Tuning an antibody Fv against an Arm DNA-binding domain

The target is an Arm DNA-binding domain-containing protein from Flavobacteriales, and the sequence used may be just one domain of it. Its binding site combines a polar, basic loop, neighbouring strands, and helices bearing both hydrophobic and charged side chains.

Target sequence: MNTDILKILFVISASRINKQGFAPLNCRITYNSERKPFATGLFINPDNWNSKKQKAFPPNEENIFINTQLSLIKNNINQAFLFLQVKEEKFDVNDIYTQYKGETLAIFYPYILHIPDII

Starting Fv: VH: EVQLVQSGAEVKKPGASVKVSCKASGYTLAYFQHHWVRQAPGQGLEWIGYIPGIYRAITYRRKFQGRVTMTADTSTSTVYMELSSLRSEDTAVYYCARNQQKDVELAYWGQGTLVTVSS VL: DVQVTQSPSSLSASVGDRVTITCRSSQSLIDDDGINFLSWYLHKPGKAPQLLIYEASDRASGVPDRFSGSGSGTDFTLTISSLQPEDFATYYCQQSYSEEWTFGQGTKVEIK

Backbone model:
């Protein structure tokens, strides 16, 4: 059975740790066994990153900012995915990324703001 | 929307300093990287360095280390670049630029500030 | 320092022509997740630079489909499939793999 599961993973780019010891975070979109990685523009102290929980710890101001940005990225990718599903056209992981990249605002924030599913 | 408005042209003598401002609007200054790039007459673009945002150290290109200082004032939403010990070869248009919301690349640019160093 | 070198330094072309500019890096710009940290910019005199392509092949918002980027590792190409009057400018590649960013020397595209 073909599974249409969308997966979103944040990964430290260890090869690009800077002189201050901060690592950039990449995002990987996986859909139908195909991957599209991209740079998030976020940097983190690697000692603060929990890859299993997909969050930065402890919850200081910097780490709260990071986790908020990661949540927004994840939600915007999910909105792009939902938009493409409604169109009833075939799409791949690159279409999801292209849709995500083109969006300035997501009207539907059910995953970020806990808005009811009425939109 | 996102705007970067730079201070006006400057004429300086060798050995002096110049401080260029870049007023940001339409976003929260502390959450984005601000870069400085210059172009001397008849030359290509040259990266000078950046302020990476909240809680991270500023990075200067080694060529400018010791002569350049970058600062940010979040209360006025303004970033600054100061270049000291000016030489005639520092005559250039200086640009401030900000990264994309979803990426690291420089999508938003100020209008440029001409700095002329002449005896 | 990671150096990027463009070819050619300049070219003359007519509206409608296909234009190809190459960029070669002194070291690989690909990270352990397969992302190429190379961008292309357009720059006209008296105007700010404009981002065209990032991550080797991704178009920036609002950039027309006639601009495409390709390549990986050390060798990259910007292609303009059908040159338009507004495309006469200087083009720069730029690496963001290292902590110190560098631009290529530029390629001036002039009207024939």
């Amino acid at each position: 059975m073909n599974t249409d599961i969308l997966k979103i993973l944040f990964v430290i780019s260890a090869s690009r740790i800077n002189k201050q010891g901060f690592a950039p975070l990449n995002c990987r979109i996986t859909y139908n066994s195909e991957r599209k990685p991209f740079a998030t523009g976020l940097f983190i102290n690697p000692d603060n990153w929990n890859s299993k929980k997909q969050k930065a710890f402890p919850p200081n101001e910097e780490n709260i900012f990071i986790n908020t940005q990661l949540s927004l990225i994840k939600n915007n990718i999910n909105q792009a995915f939902l938009f493409l599903q409604v169109k009833e056209e075939k799409f791949d992981v690159n279409d999801i990324y292209t849709q995500y990249k083109g969006e300035t605002l997501a009207i539907f924030y059910p995953y970020i703001l806990h808005i009811p599913d009425i939109i | 929307e996102v705007q970067l408005v730079q201070s006006g042209a400057e004429v300086k003598k060798p050995g002096a300093s110049v401080k260029v401002s870049c007023k940001a609007s339409g976003y929260t200054l502390a959450y984005f990287q601000h870069h400085w790039v210059r172009q001397a007459p008849g030359q290509g673009l040259e990266w000078i360095g950046y302020i990476p945002g909240i809680y991270r150290a500023i990075t200067y290109r080694r060529k400018f280390q010791g002569r350049v200082t970058m600062t940010a004032d979040t209360s006025t939403s303004t970033v600054y670049m100061e270049l000291s010990s000016l030489r005639s070869e520092d005559t250039a248009v200086y640009y401030c630029a900000r990264n994309q919301q979803k990426d690291v690349e420089l999508a938003y640019w100020g209008q440029g500030t001409l700095v002329t160093v002449s005896s | 320092d990671v150096q990027v070198t463009q070819s050619p330094s300049s070219l003359s072309a007519s509206v409608g022509d296909r234009v190809t500019i190459t960029c070669r890096s002194s070291q690989s710009l690909i990270d352990d997740d397969g992302i190429n940290f190379l961008s292309w910019y357009l720059h006209k005199p008296g105007k700010a630079p404009q981002l065209l392509i990032y991550e080797a092949s991704d178009r920036a918002s609002g950039v027309p489909d006639r601009f495409s980027g390709s390549g990986s590792g050390t060798d990259f190409t910007l292609t303009i499939s059908s040159l338009q009057p507004e495309d006469f400018a200087t083009y720069y590649c730029q690496q963001s793999y290292s902590e110190e960013w560098t631009f290529g020397q530029g390629t001036k595209v002039e009207i024939k």

HC and LC mark the antibody's heavy and light chains, and numbering runs sequentially along each chain shown. Every structure and outcome here comes from computation, with nothing measured. Each mutant is built from, and compared with, the best design so far, called the incumbent.

1. LC Asp31, in CDR-L1, hydrogen-bonds to target Ser13 and Asn26 and rests against Arg16. What does D31Y do? Prediction: The modelled interaction gets much weaker, and the mutant cannot be placed reliably on the target. A bulky ring probably cannot reproduce the bonds of a short carboxylate in this polar spot.

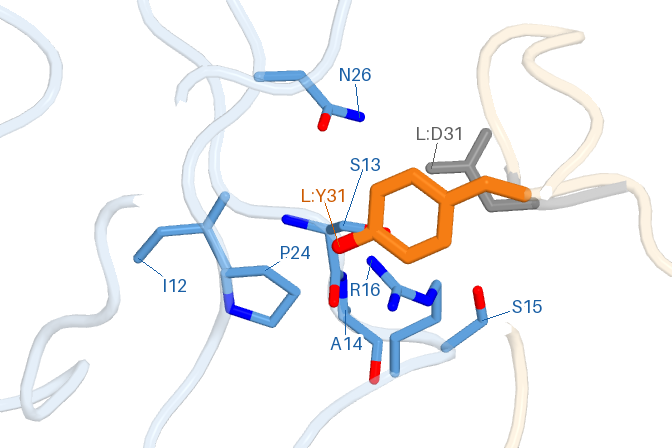
LC D31Y, overlaid on the earlier pose, with the old side chain gray, the new one orange, and target residues including Ser13, Arg16 and Asn26 blue. Dashes in these pictures mark polar contacts in a single prediction; the text follows the consensus of the predictions, so the two can differ.

2. HC Tyr55, in CDR-H2, lies against target Glu61 and Glu62, hydrogen-bonding to the former. How does Y55S fare? Prediction: It is expected to hurt, and no dependable binding geometry emerges. Serine keeps a hydroxyl but likely lacks the reach and surface of tyrosine.

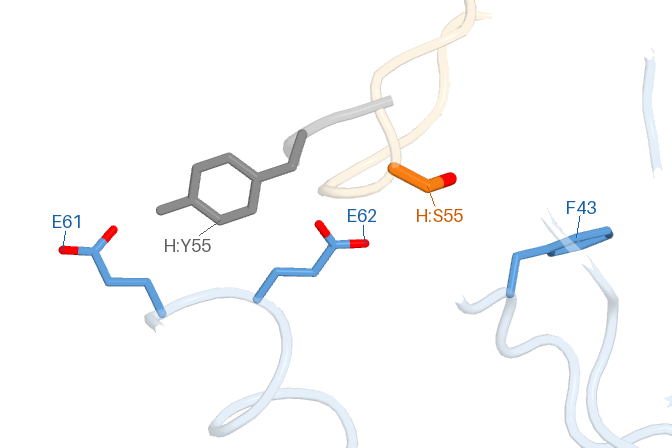
HC Y55S, overlaid on the earlier pose, near target Phe43, Glu61 and Glu62.

3. LC Asp32 hydrogen-bonds to target Ser13 and the backbone of Ala14. What follows from D32N? Prediction: Modelled binding weakens sharply, leaving the pose uncertain. Asparagine is nearly the same size, which suggests that the negative charge, or having both oxygens accept hydrogen bonds, matters here.

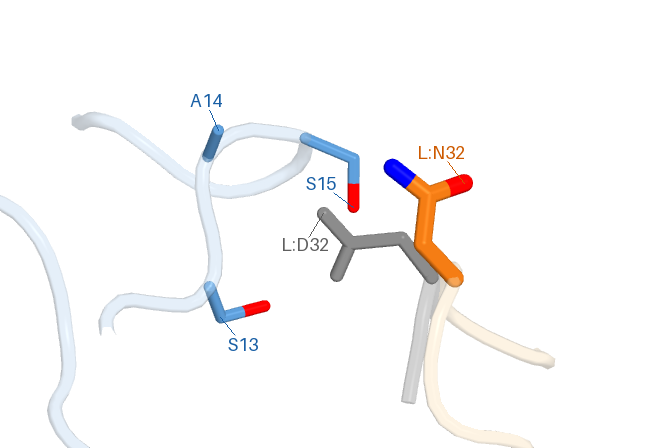
LC D32N, overlaid on the earlier pose, beside target Ser13, Ala14 and Ser15.

4. LC Glu99, in CDR-L3, touches target Asn18 and Lys19 and hydrogen-bonds to the Lys19 backbone. What happens with E99M? Prediction: This is expected to hurt badly, and the model settles on no trustworthy arrangement. Methionine has the length but presumably cannot replace the carboxylate's polar attachment.

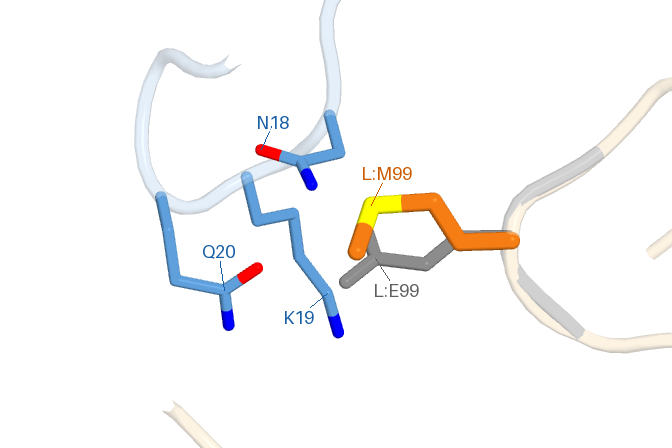
LC E99M, overlaid on the earlier pose, with target Asn18, Lys19 and Gln20.

5. HC Tyr31, in CDR-H1, sits against target Phe65. How does Y31L compare? Prediction: The modelled interaction gets weaker. With no reliable pose to inspect, one can only suggest that a flat ring meets Phe65 better than branched leucine does.

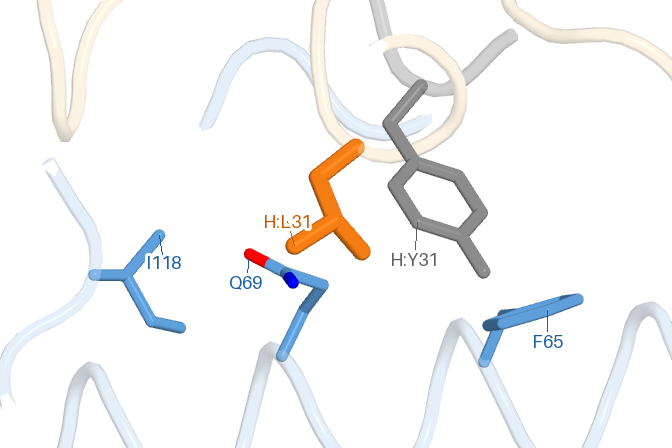
HC Y31L with target Phe65, Gln69 and Ile118.

6. HC Tyr55 still contacts target Glu61 and Glu62 in the incumbent. What about Y55H? Prediction: Histidine is expected to hurt as well, and the docking is unresolved. Since neither a smaller ring nor serine's hydroxyl suffices, the position seems to prefer the whole tyrosine.

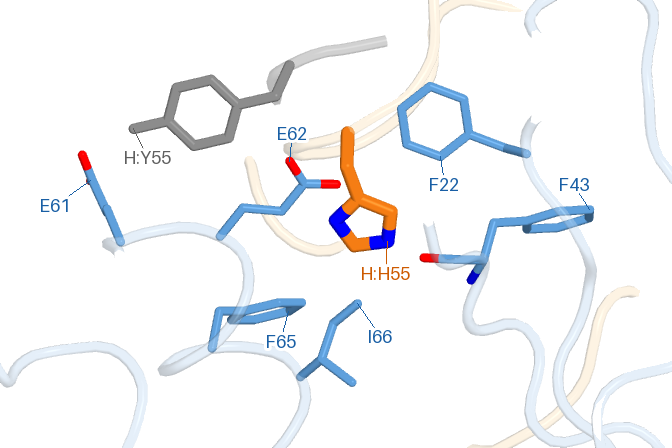
HC Y55H among target Phe43, Glu61, Glu62 and Phe65.

7. HC Lys102, in CDR-H3, leans on target Tyr100 and hydrogen-bonds to its backbone. What does K102F bring? Prediction: The modelled interaction gets much stronger, and this mutant replaces the start as incumbent. The new ring contacts target Leu72 and Ile73, while HC Gln33 gains a hydrogen bond to the backbone of target Gly41. Covering hydrophobic helix surface plausibly outweighs the lost lysine bond.

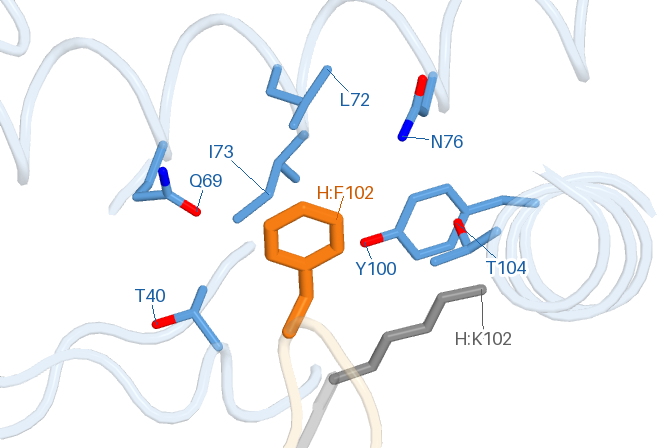
HC K102F near target Leu72, Ile73 and Tyr100.

8. LC Glu99 lies along target Asn18 and Lys19, bonded to the latter's backbone. How does E99H turn out? Prediction: A large loss of binding is expected. Histidine touches target Asn18 and Phe43 but gives up the backbone bond, and removing a close approach of like charges between HC Arg62 and target Lys19 does not compensate. As with methionine, the missing carboxylate is the likely cause.

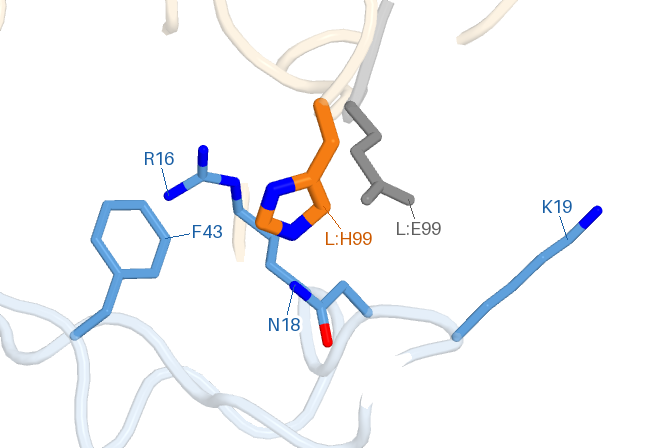
LC E99H with target Arg16, Asn18, Lys19 and Phe43.

9. HC Gln101 contacts target Tyr109. What is the effect of Q101Y? Prediction: The modelled interaction weakens. Tyrosine keeps the same partner, and LC Asp32 adds contact with target Ser15, so the contacts do not explain the decline.

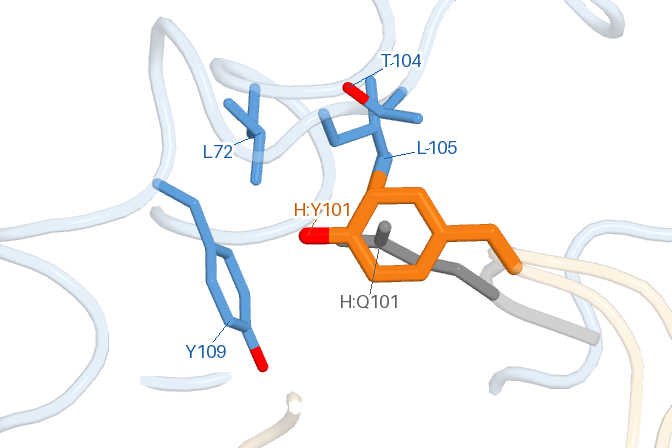
HC Q101Y near target Leu72, Leu105 and Tyr109.

10. LC Tyr97 lies against target Arg16 and hydrogen-bonds to it through its own backbone. Where does Y97D lead? Prediction: It is expected to hurt greatly, with no credible pose resulting. An acid might seem a natural partner for arginine, but the ring's broad surface apparently matters more.

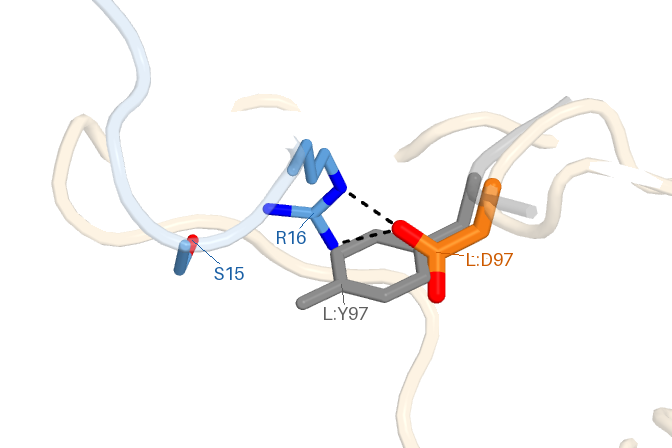
LC Y97D beside target Ser15 and Arg16.

11. HC Ile58, in CDR-H2, has no consistent contact with the target. What comes of I58V? Prediction: Modelled binding is essentially unchanged, and the incumbent stays. The valine's backbone hydrogen-bonds to target Gln20, without evident benefit.

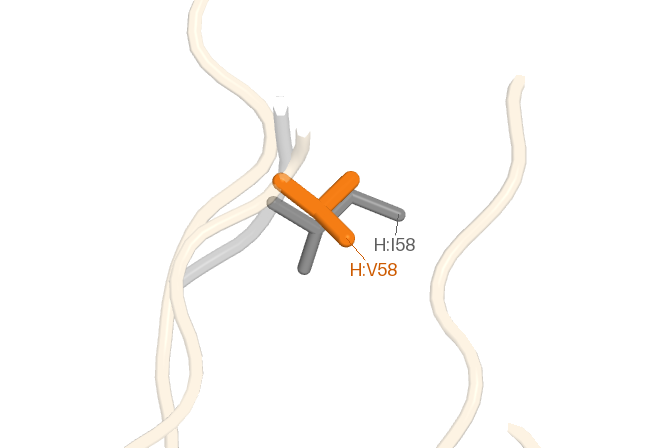
HC I58V, with no target residue near enough to draw.

12. LC Phe37, in CDR-L1, presses against target Arg16 and Ala39. How does F37L do? Prediction: The modelled interaction becomes far weaker, and its geometry is uncertain. Leucine is also hydrophobic, so the flat aromatic face is probably what counts beside this arginine.

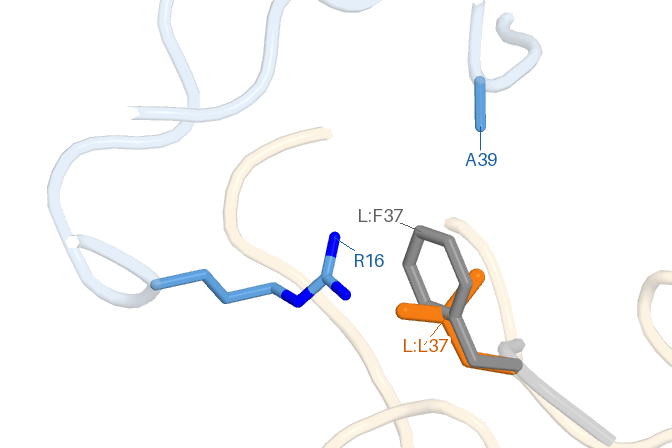
LC F37L, overlaid on the earlier pose, with target Arg16 and Ala39.

13. LC Asp58, in CDR-L2, forms a salt bridge with target Lys36. What does D58N mean for binding? Prediction: It is expected to make little difference and is not kept. Asparagine only grazes target Lys36 and Tyr97, suggesting that the bridge contributes little.

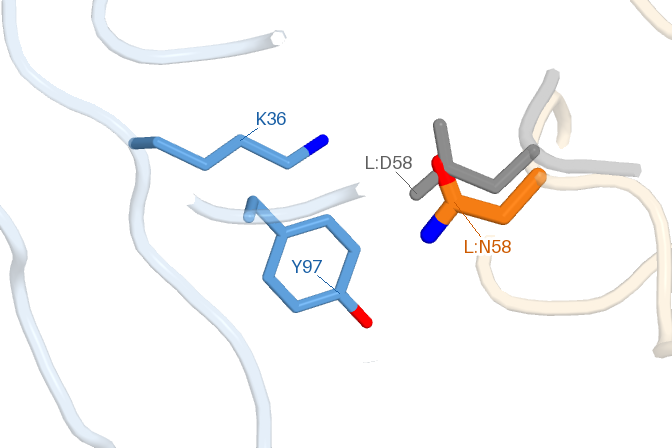
LC D58N near target Lys36 and Tyr97.

14. HC Asp103, in CDR-H3, forms a salt bridge with target Lys101 and a backbone-to-backbone hydrogen bond with Thr40. What happens with D103G? Prediction: This is expected to help greatly, and it joins K102F in the incumbent. The backbone bond survives while the bridge disappears. Aspartate may cost more in crowding or lost hydration than its charge pairing repays.

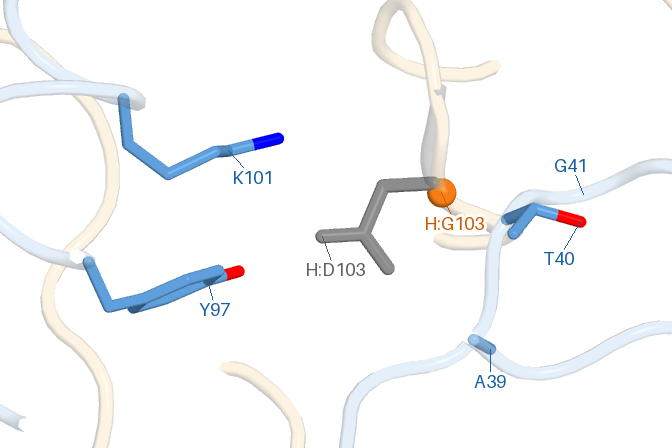
HC D103G with target Ala39, Thr40, Gly41 and Lys101.

15. HC Pro52, in CDR-H2, makes no lasting target contact. How does P52Y compare? Prediction: The modelled interaction gets stronger, giving a new incumbent. Tyrosine hydrogen-bonds to the backbone of target Gly41 and rests on Phe43. The pose also shifts, bringing HC Ala30, Tyr50 and Ile51 against target Ile115, Phe43 and Ile119, respectively. The gain may reflect both the ring and this repositioning.

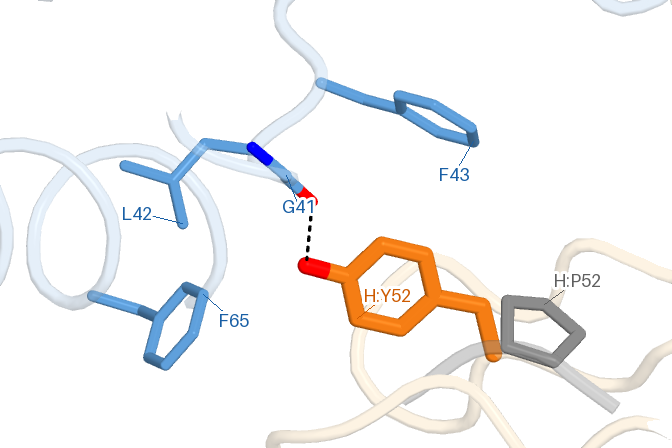
HC P52Y near target Gly41, Leu42, Phe43 and Phe65.

16. HC Gly103 shares a backbone hydrogen bond with target Thr40. What does G103A do? Prediction: The modelled interaction holds about level, so glycine stays. The bond persists and HC Tyr31 gains contact with target Ile112, while HC Ala30, Ile51 and Arg56 lose target Ile115, Ile119 and Pro116, respectively. A methyl group seems tolerable here.

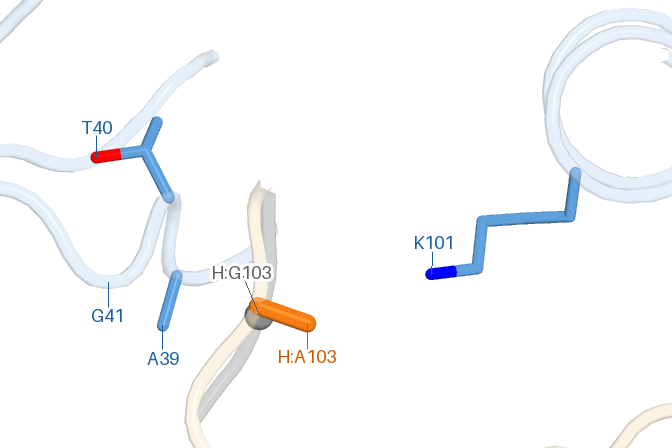
HC G103A beside target Ala39, Thr40, Gly41 and Lys101.

17. Starting again from HC Gly103 and its bond to target Thr40, how does G103S fare? Prediction: It is expected neither to help nor to hurt, and the incumbent stands. The backbone bond remains, although HC Glu105 loses its salt bridge to target Lys101. Because glycine, alanine and serine perform alike, the earlier gain probably comes from removing aspartate rather than from glycine's flexibility.

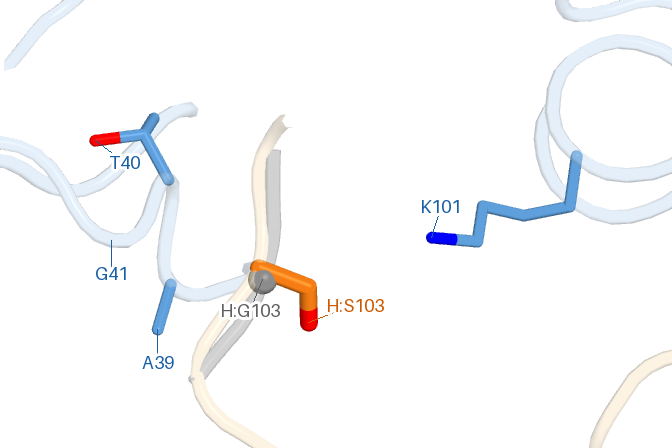
HC G103S beside target Ala39, Thr40, Gly41 and Lys101.

The best design overall is mutant 15, carrying HC P52Y, K102F and D103G. Its interface is confidently modelled, and its predicted binding is far better than that of the start.

Final Fv: VH: EVQLVQSGAEVKKPGASVKVSCKASGYTLAYFQHHWVRQAPGQGLEWIGYIYGIYRAITYRRKFQGRVTMTADTSTSTVYMELSSLRSEDTAVYYCARNQQFGVELAYWGQGTLVTVSS VL: DVQVTQSPSSLSASVGDRVTITCRSSQSLIDDDGINFLSWYLHKPGKAPQLLIYEASDRASGVPDRFSGSGSGTDFTLTISSLQPEDFATYYCQQSYSEEWTFGQGTKVEIK

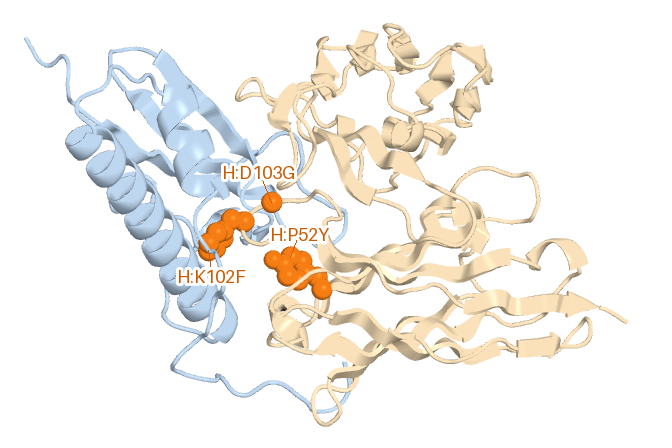
The final complex, with the target pale blue, the binder pale orange, and side chains that differ from the start as orange spheres.

What does this target want from a binder? On the light chain, the predictions favor carboxylates at LC 31, 32 and 99, facing the target's Ser13 to Lys19 loop and nearby Asn26. They also favor aromatic rings at LC 37 and 97 against target Arg16. The acid at LC 58 appears dispensable.

On the heavy chain, they favor phenylalanine at HC 102 against target Leu72 and Ile73, and a small, uncharged residue at HC 103, whose backbone pairs with target Thr40. Tyrosines at HC 31, 52 and 55 suit the surface around target Phe43 and Phe65.

The predictions argue against neutralizing the loop-facing acids, shrinking these aromatics, or placing tyrosine at HC 101. They also caution against choosing an acid just because a positive charge is nearby, since aspartate fares poorly at both LC 97 and HC 103.